Interviewer: The target is a BolA family transcriptional regulator from Pseudomonadota: MSVIISAQAMDAALRQRLAPTRLEVIDESYQHAGHAGANDSGVGTHFRVRIAGPAFDGKTRVARHRLVYDALQDFIDQGVHAIAIEVL

The starting binder is an antibody Fv, numbered sequentially along each chain: VH: QVQLVQSGAEVKKPGASVKVSCKASGYTFTRYYINWMRQAPGQGLEWMGWIRARNGDTTYADKFQGRVTFTLDTSISTAYMELSRLRSDDTAVYYCARGRNILLGPPDYWGQGTLVTVSS VL: DVVMTQSPLSLPVTLGQPASISCRSSQSYESEFYIAPLHWYLQKPGQSPQLLIYLIELRASGVPDRFSGSGSGTDFTLKISRVEAEDVGVYYCMQFLDQRATFGQGTKLEIK

Predicted complex (target, then binder):
């Protein structure tokens, strides 16, 4: 599935798939522009997700990260290198 | 059913090139990466790089930069690895393996391996 | 360059007893906000490698629950609670760092 890689598009996907009670998606790509990769323009490669919701209840830290990554799989498929995850 | 089928064993002389194929079936080829690894006789696994089937983007391990080329034919769901200027220490079994993405999807389904023997 | 160091390199074990394999990375990706992309493979004699554990602790499909992974920072462990004959082979850790993968040297598990 082809998607537009942006904080706004990722925010929408996370709201739809995880029904969070709090959510913020921040594009941090330009902070990492020196890293390897074909899409190393400083746009669309590195993001931070700050998120809370009942979907995370009872899960380990790894399982919580897995939930977010699964919800954003199409974005990762198309070039997102790294996602920092803060479960609030 | 996911399957990766590699081309048959090859015997090469030093200085030659080899091209190994990896034909995928049972999944949407363009949604995955193909990783290439090798394993010299009695030795451990060595990662050579990956190619993104969607667009042909590649990353090569530093050791192989300049000698290895990954290519695709998406019309037949096939990935290729070509290694040039072969040396005797390139004798190894070469594997392809698919991965979903670099964050969550390590190589999960592997081909059967292709033995490449380099001898004078 | 990242170096992944496994210990022991040879692990003779009595059938039915636990086994433990260590993997150390020369660099850490672990932080409050990131999970290290650290994975474990088993290569049984004469076979291609098979994925056992991904993201430190998650079992791949079909992998028995006697296999578990743990660790943080630079130090990671694979445990087998009760070794069975089918567990014989070479175990590899692998980590992706900066879109590049590095395997450990392997740990050969044998029944003694």
């Amino acid at each position: 599935m082809s998607v537009i890689i942006s904080a706004q598009a990722m925010d929408a996907a996370l709201r739809q798939r995880l029904a969070p009670t709090r959510l913020e998606v921040i594009d941090e790509s330009y902070q990492h522009a020196g890293h390897a990769g074909a899409n190393d323009s400083g746009v669309g490669t590195h993001f931070r997700v700050r998120i809370a919701g009942p979907a995370f209840d009872g899960k380990t830290r790894v399982a919580r990260h897995r939930l977010v990554y699964d919800a954003l799989q199409d974005f990762i498929d198309q070039g997102v290198h790294a996602i920092a995850i803060e479960v609030l | 059913q996911v399957q990766l089928v590699q081309s048959g064993a090859e015997v090469k002389k030093p200085g030659a090139s080899v091209k190994v194929s990896c034909k995928a079936s049972g999944y949407t080829f363009t949604r995955y990466y193909i990783n290439w690894m090798r394993q010299a006789p009695g030795q451990g696994l060595e990662w050579m790089g990956w190619i993104r089937a969607r667009n042909g983007d590649t990353t090569y391990a530093d050791k192989f930069q300049g000698r290895v080329t990954f290519t695709l034919d998406t019309s037949i769901s096939t990935a290729y690895m070509e290694l040039s200027r072969l040396r005797s220490d390139d004798t190894a079994v070469y594997y392809c393996a698919r991965g979903r993405n670099i964050l969550l999807g390590p190589p999960d389904y592997w081909g059967q391996g292709t033995l490449v023997t380099v001898s004078s | 360059d990242v170096v992944m160091t496994q210990s022991p390199l040879s692990l003779p074990v009595t059938l039915g007893q636990p086994a433990s394999i260590s993997c150390r990375s020369s660099q850490s990706y672990e932080s409050e906000f990131y999970i290290a992309p650290l994975h474990w493979y088993l290569q049984k004699p004469g076979q291609s490698p098979q994925l056992l554990i991904y993201l430190i602790e998650l079992r791949a499909s079909g992998v028995p629950d006697r296999f578990s992974g743990s660790g943080s920072g630079t130090d990671f462990t694979l445990k087998i609670s009760r070794v069975e004959a089918e567990d014989v082979g070479v175990y590899y850790c692998m980590q992706f760092l900066d879109q590049r993968a590095t395997f450990g040297q392997g740990t050969k598990l044998e029944i003694k």

Where do they meet?

Designer: The site spans the target's helical residues from Arg61 to Gln78, a loop carrying His81, and the strand from Ala82 to Glu86. Every structure and outcome here is computed, and none is confirmed by experiment. Each step mutates the best design so far, called the parent.

Interviewer: Could heavy Asn101→His give the binder a tighter hold?

Designer: This CDR-H3 asparagine rests against target Ile76. The predicted hold stays similar, so the parent stands. Histidine keeps that contact, reaches target His81 and hydrogen-bonds to the Val80 backbone. Heavy Leu103 loses His81, however, and heavy Arg54 stops packing against target Gln78, so gains and losses may cancel.

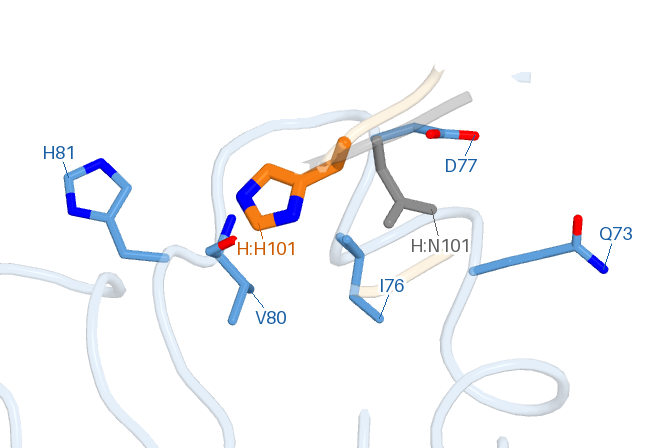
Heavy Asn101→His near target Ile76, Val80 and His81, with the old side chain gray, the new one orange and the target's residues blue. Only one of the repeated predictions is pictured each time, with dashes for its possible hydrogen bonds; the discussion ignores those that don't recur across predictions.

Interviewer: I'm thinking about light Pro37→Met. Is it worth it?

Designer: The proline, in CDR-L1, has no steady target contact. Probably, yes: a gain in binding is predicted, and this becomes the parent. Methionine settles against target Tyr69, as does heavy Leu103, while heavy Arg31 loses its salt bridge to target Asp74. The longer nonpolar side chain likely helps bury the aromatic ring.

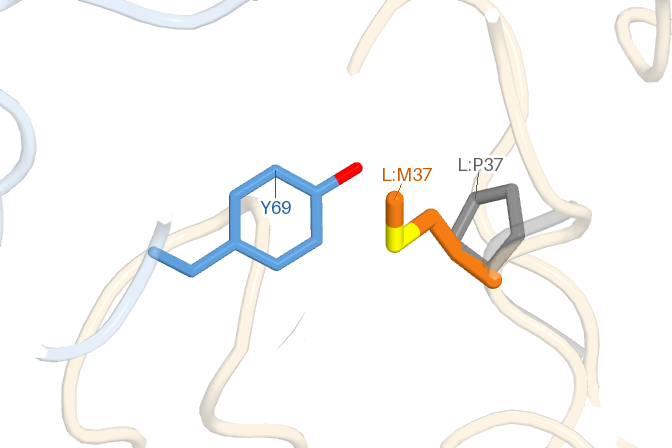
Light Pro37→Met beside target Tyr69.

Interviewer: Does heavy Arg54→Asn retain, exceed or fall short of the parent's binding?

Designer: This CDR-H2 arginine hydrogen-bonds to the backbone of target Gln78. The variant exceeds the parent in predicted binding and is carried forward. Asparagine makes no lasting contact at this step, so the contacts don't explain the gain.

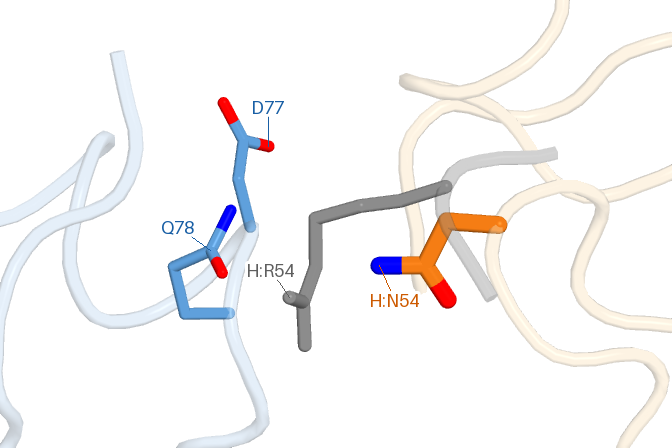
Heavy Arg54→Asn near target Asp77 and Gln78.

Interviewer: How should light Asp98→Gln rank against the parent?

Designer: The aspartate, in CDR-L3, has no consistent partner on the target. The variant ranks below the parent in modelled binding. Glutamine only grazes target Ala36 and Gly37; its extra length may be awkward there.

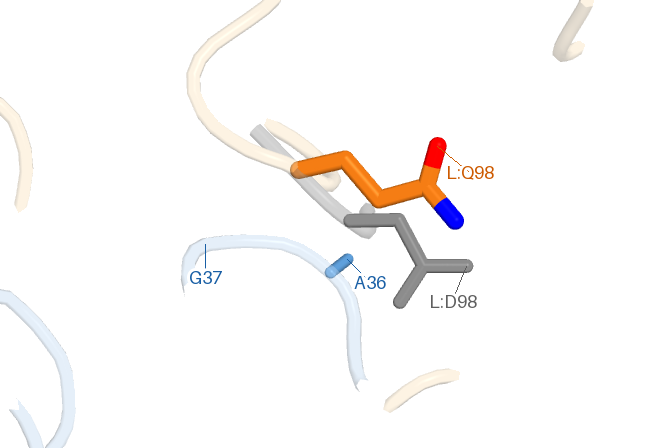
Light Asp98→Gln near target Ala36 and Gly37.

Interviewer: What's the binding verdict on heavy Arg52→Leu?

Designer: From CDR-H2, the arginine hydrogen-bonds to the backbone of target Asp77. The verdict is unfavorable, with weaker binding predicted. Leucine's side chain cannot donate that bond and finds no steady contact, which probably contributes. Heavy Leu104 also loses contact with target Gln73 and Ile76.

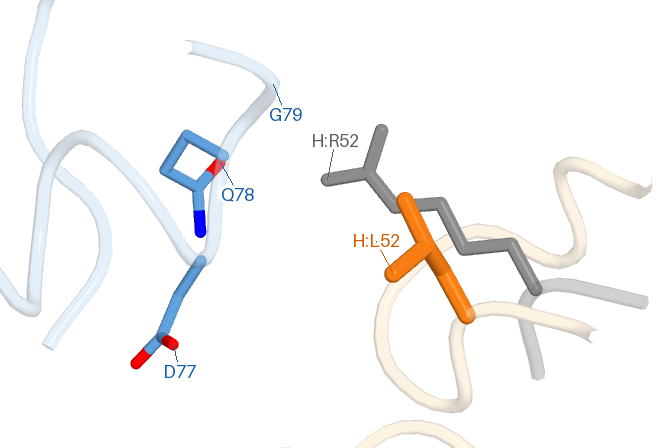
Heavy Arg52→Leu near target Asp77, Gln78 and Gly79.

Interviewer: Is heavy Arg100→Tyr harmful or helpful?

Designer: This CDR-H3 arginine forms a salt bridge with target Asp77 and a hydrogen bond to Gln73. The mutation is apparently harmful, with far weaker binding predicted. Tyrosine still bonds to Gln73 and lies against it, but the salt bridge is gone, suggesting that the positive charge matters.

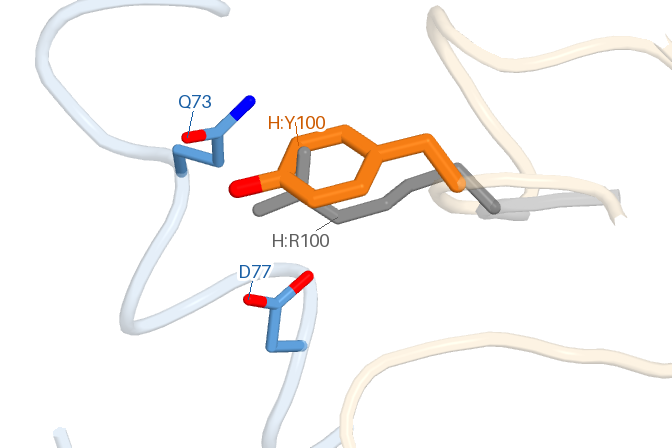
Heavy Arg100→Tyr with target Gln73 and Asp77.

Interviewer: Could heavy Leu103→Asp tighten the hold?

Designer: The leucine, also in CDR-H3, nestles among target Tyr69, Ile76, His81 and Ile83. No, the computed hold is far looser. Aspartate merely brushes target His81 and Ala82. A carboxylate is costly to strip of water, so it likely cannot occupy this largely nonpolar patch.

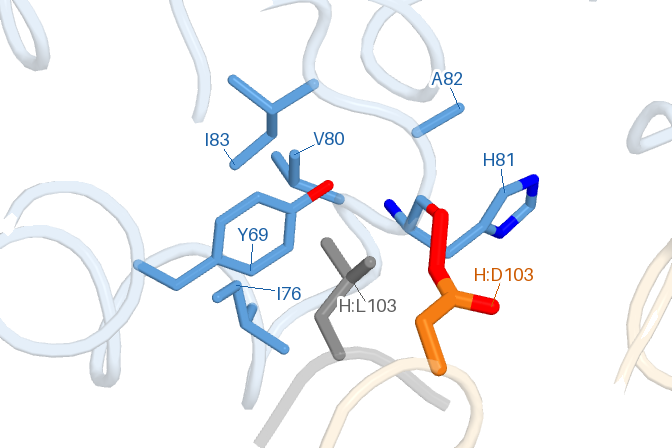
Heavy Leu103→Asp with target Tyr69, Ile76, His81, Ala82 and Ile83.

Interviewer: Is light Gln99→Leu worth making?

Designer: This CDR-L3 glutamine lies against target Gly37. Probably not, as binding is predicted to fall. Leucine contacts target His81 instead. A polar side chain may suit this edge of the site better.

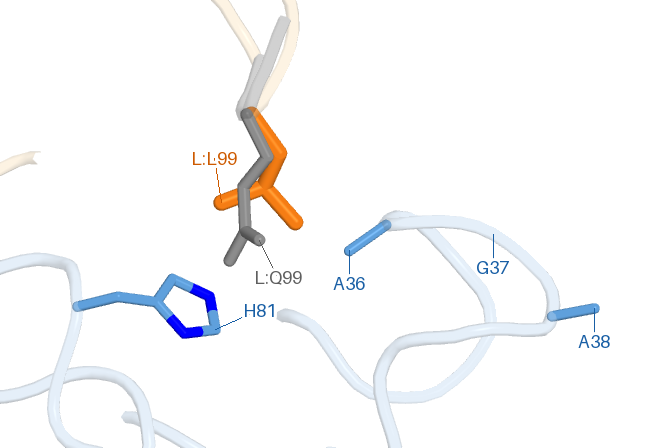
Light Gln99→Leu near target Gly37 and His81.

Interviewer: Does heavy Leu104→Met match the parent's binding, beat it or fall short?

Designer: This CDR-H3 leucine touches target Tyr69, Gln73 and Ile76, and its backbone hydrogen-bonds to Arg66. The variant is predicted to fall short. Methionine keeps Tyr69 and reaches target Asp70 but gives up the rest. Perhaps an unbranched, flexible chain fits the helix less snugly.

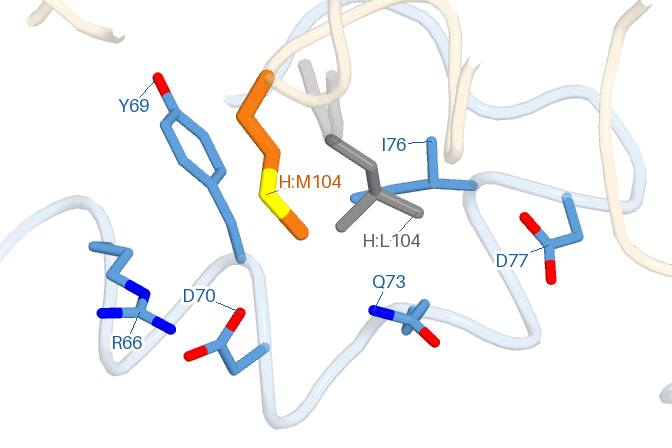
Heavy Leu104→Met with target Arg66, Tyr69, Asp70, Gln73 and Ile76.

Interviewer: Where does heavy Arg100→Asn rank?

Designer: This again replaces the partner of target Gln73 and Asp77. Its predicted binding ranks below the parent's. Asparagine holds neither residue steadily, presumably because it lacks both reach and charge.

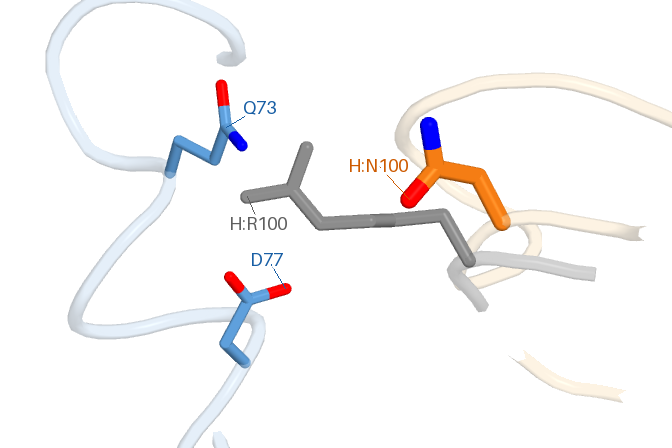
Heavy Arg100→Asn with target Gln73 and Asp77.

Interviewer: What's the verdict on light Ile35→Pro?

Designer: The isoleucine, in CDR-L1, sits against target Arg61, Val62 and His65. The verdict is strongly unfavorable: far weaker binding is expected. The variant cannot be placed reliably on the target, so its contacts are unknown. Proline may both remove packing and distort a loop that binds partly through its backbone.

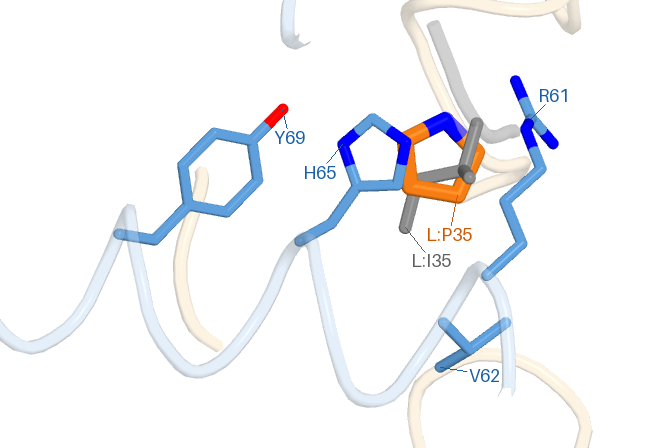
Light Ile35→Pro with target Arg61, Val62 and His65.

Interviewer: Does light Asp98→Asn help or harm?

Designer: The aspartate has no steady target contact. Apparently it does neither: predicted binding is about the same, and the parent stays. Asparagine finds no partner either. Since it also removes the charge, glutamine's earlier penalty more plausibly comes from length.

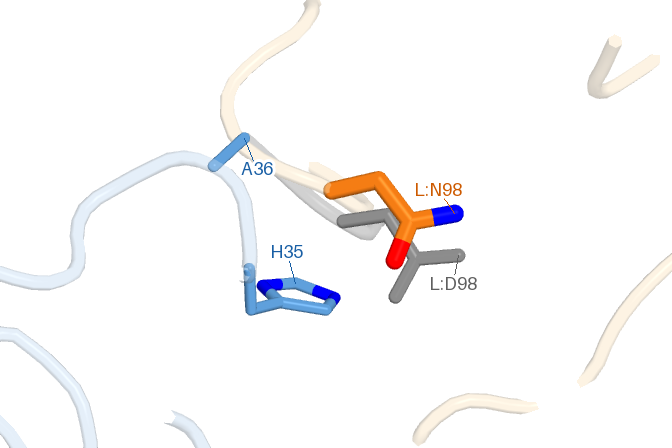
Light Asp98→Asn near target His35 and Ala36.

Interviewer: Could light Glu57→Asp give a tighter hold?

Designer: This CDR-L2 glutamate hydrogen-bonds to target Thr60 and leans on Val62. No, a much looser hold is predicted. Aspartate loses the bond and scarcely reaches Val62. The charge is unchanged, so length appears to be what counts.

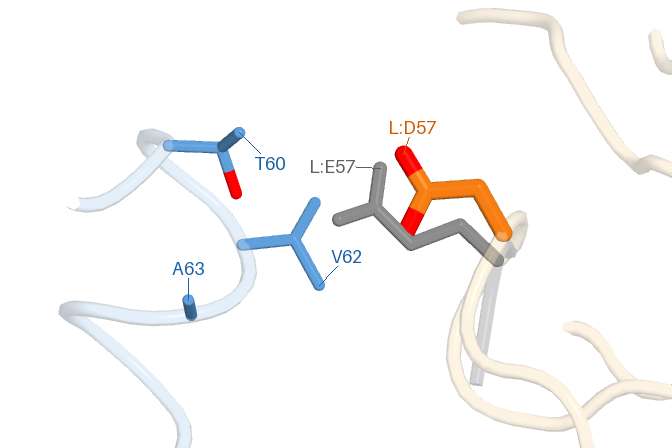
Light Glu57→Asp with target Thr60 and Val62.

Interviewer: Would heavy Leu104→Phe be worth it?

Designer: The leucine meets target Tyr69, Gln73 and Ile76, with its backbone bonded to Arg66. Probably not; binding is expected to drop. Phenylalanine lies against Arg66, Tyr69 and Gln73 but loses Ile76 and the hydrogen bond. Taken with methionine, this suggests that shape matters beyond being nonpolar.

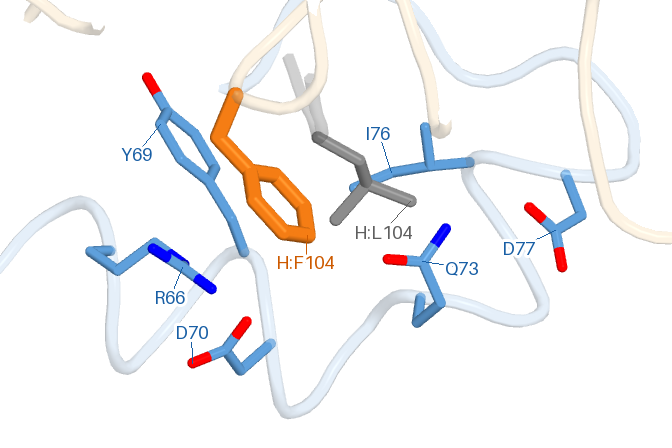
Heavy Leu104→Phe with target Arg66, Tyr69, Gln73 and Ile76.

Interviewer: Does heavy Arg100→Ile retain, exceed or fall short of the parent's binding?

Designer: The arginine's links to target Gln73 and Asp77 are again at stake. The variant falls far short in the prediction. Isoleucine only skims those residues, and heavy Leu104 loses contacts too. As with tyrosine and asparagine, the missing salt bridge is the likely cause.

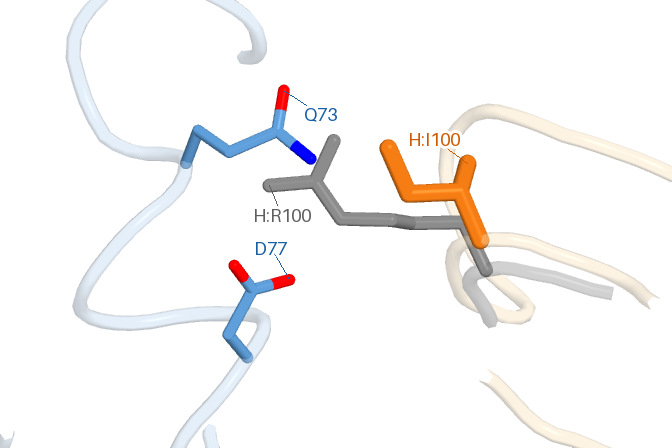
Heavy Arg100→Ile with target Gln73 and Asp77.

Interviewer: How does light Leu55→Lys rank against the parent?

Designer: This CDR-L2 leucine touches target Tyr69. The variant ranks lower in computed binding. Lysine still touches Tyr69, but heavy Leu103 no longer does, and the binder's backbone loses hydrogen bonds to target His65 and Arg66. A positive charge near Arg66 may unsettle the patch.

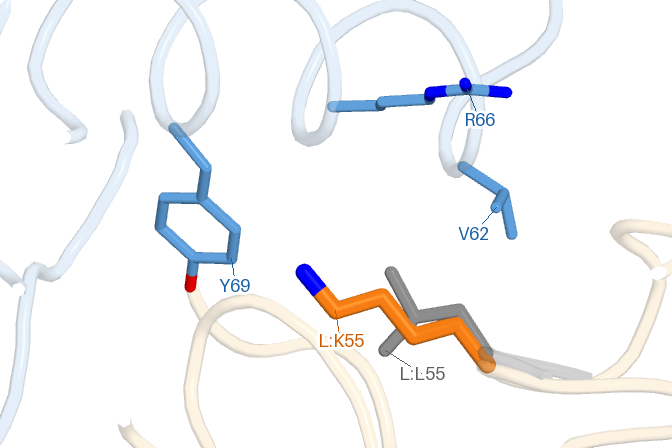
Light Leu55→Lys with target Val62, Arg66 and Tyr69.

Interviewer: What's the binding verdict on heavy Pro107→Phe?

Designer: This CDR-H3 proline makes no steady contact with the target. The verdict is favorable: stronger binding is predicted, making this the new parent. Phenylalanine stays off the target too, but other contacts shift. Heavy Asn54 bonds to the backbone of target Asp77, and heavy Arg100 now packs against target Gln73 and bonds to it through its own backbone. Heavy Leu104 lets go of target Arg66 and Gln73. The effect is presumably indirect, perhaps through loop shape.

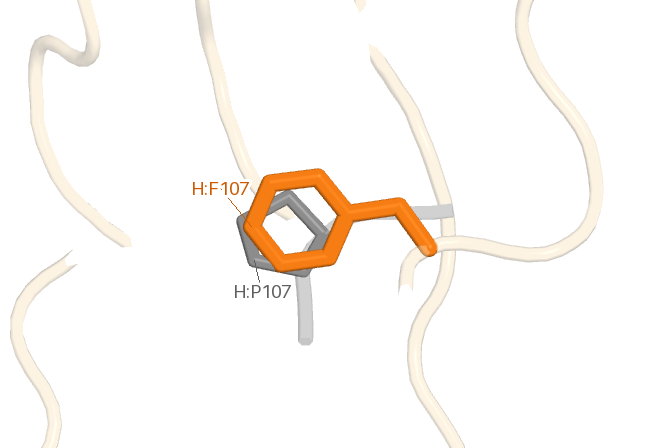
Heavy Pro107→Phe, with no target residue close enough to draw.

Interviewer: Is light Arg100→Leu harmful or helpful?

Designer: This arginine, in CDR-L3, has no regular target partner. Apparently it is neither: modelled binding is similar, and the parent is kept. Leucine doesn't engage the target either, which may explain the tolerance.

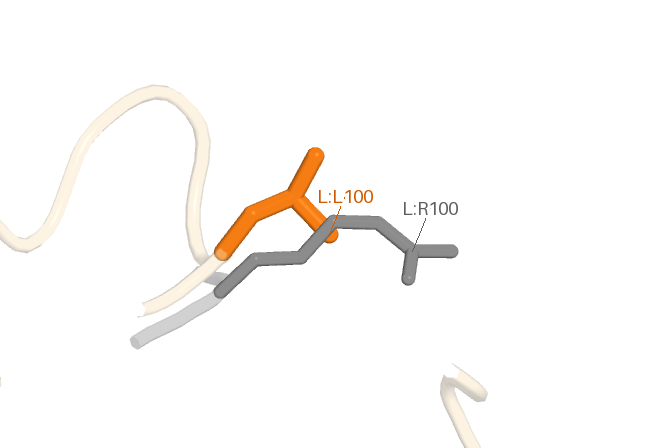
Light Arg100→Leu, with no target residue near enough to show.

Interviewer: Which design comes out best overall?

Designer: The one carrying light Pro37→Met/heavy Arg54→Asn/heavy Pro107→Phe, predicted to bind far better than the start. Its sequence is: VH: QVQLVQSGAEVKKPGASVKVSCKASGYTFTRYYINWMRQAPGQGLEWMGWIRANNGDTTYADKFQGRVTFTLDTSISTAYMELSRLRSDDTAVYYCARGRNILLGPFDYWGQGTLVTVSS VL: DVVMTQSPLSLPVTLGQPASISCRSSQSYESEFYIAMLHWYLQKPGQSPQLLIYLIELRASGVPDRFSGSGSGTDFTLKISRVEAEDVGVYYCMQFLDQRATFGQGTKLEIK

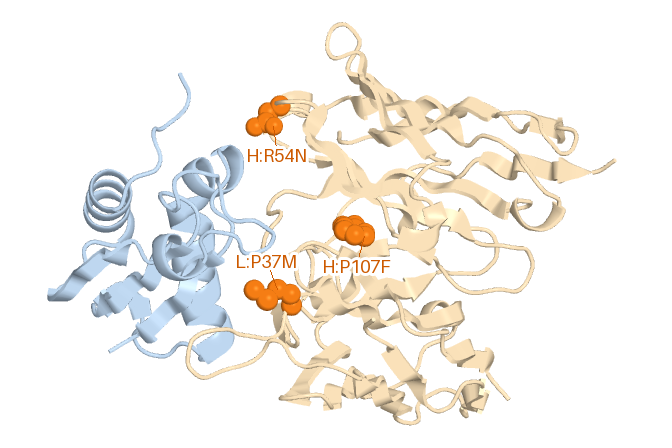
The whole final complex, with the target pale blue, the binder pale orange and the side chains that differ from the start as orange spheres.

Interviewer: So what does this target want from a binder?

Designer: The predictions favor nonpolar cover around target Tyr69, supplied by heavy Leu103, heavy Leu104 and light Met37, with light Leu55 nearby. Around that patch they favor long polar side chains: heavy Arg100 for the charge of target Asp77, heavy Arg52 for its backbone, and light Glu57 for target Thr60.

CDR-L1 carries much of the remaining interface. Light Ile35 covers target Arg61, Val62 and His65, while light Phe33 and Tyr34 lie along the target's strand, though no step tests those aromatics. The predictions also prefer heavy Asn54, heavy Phe107 and light Gln99, for less clear reasons.

They argue against charged residues in the nonpolar patch, neutral replacements for heavy Arg52 or Arg100, and larger side chains at heavy 104. On the light chain, they disfavor shortening Glu57, lengthening Asp98 to glutamine, and putting proline at position 35.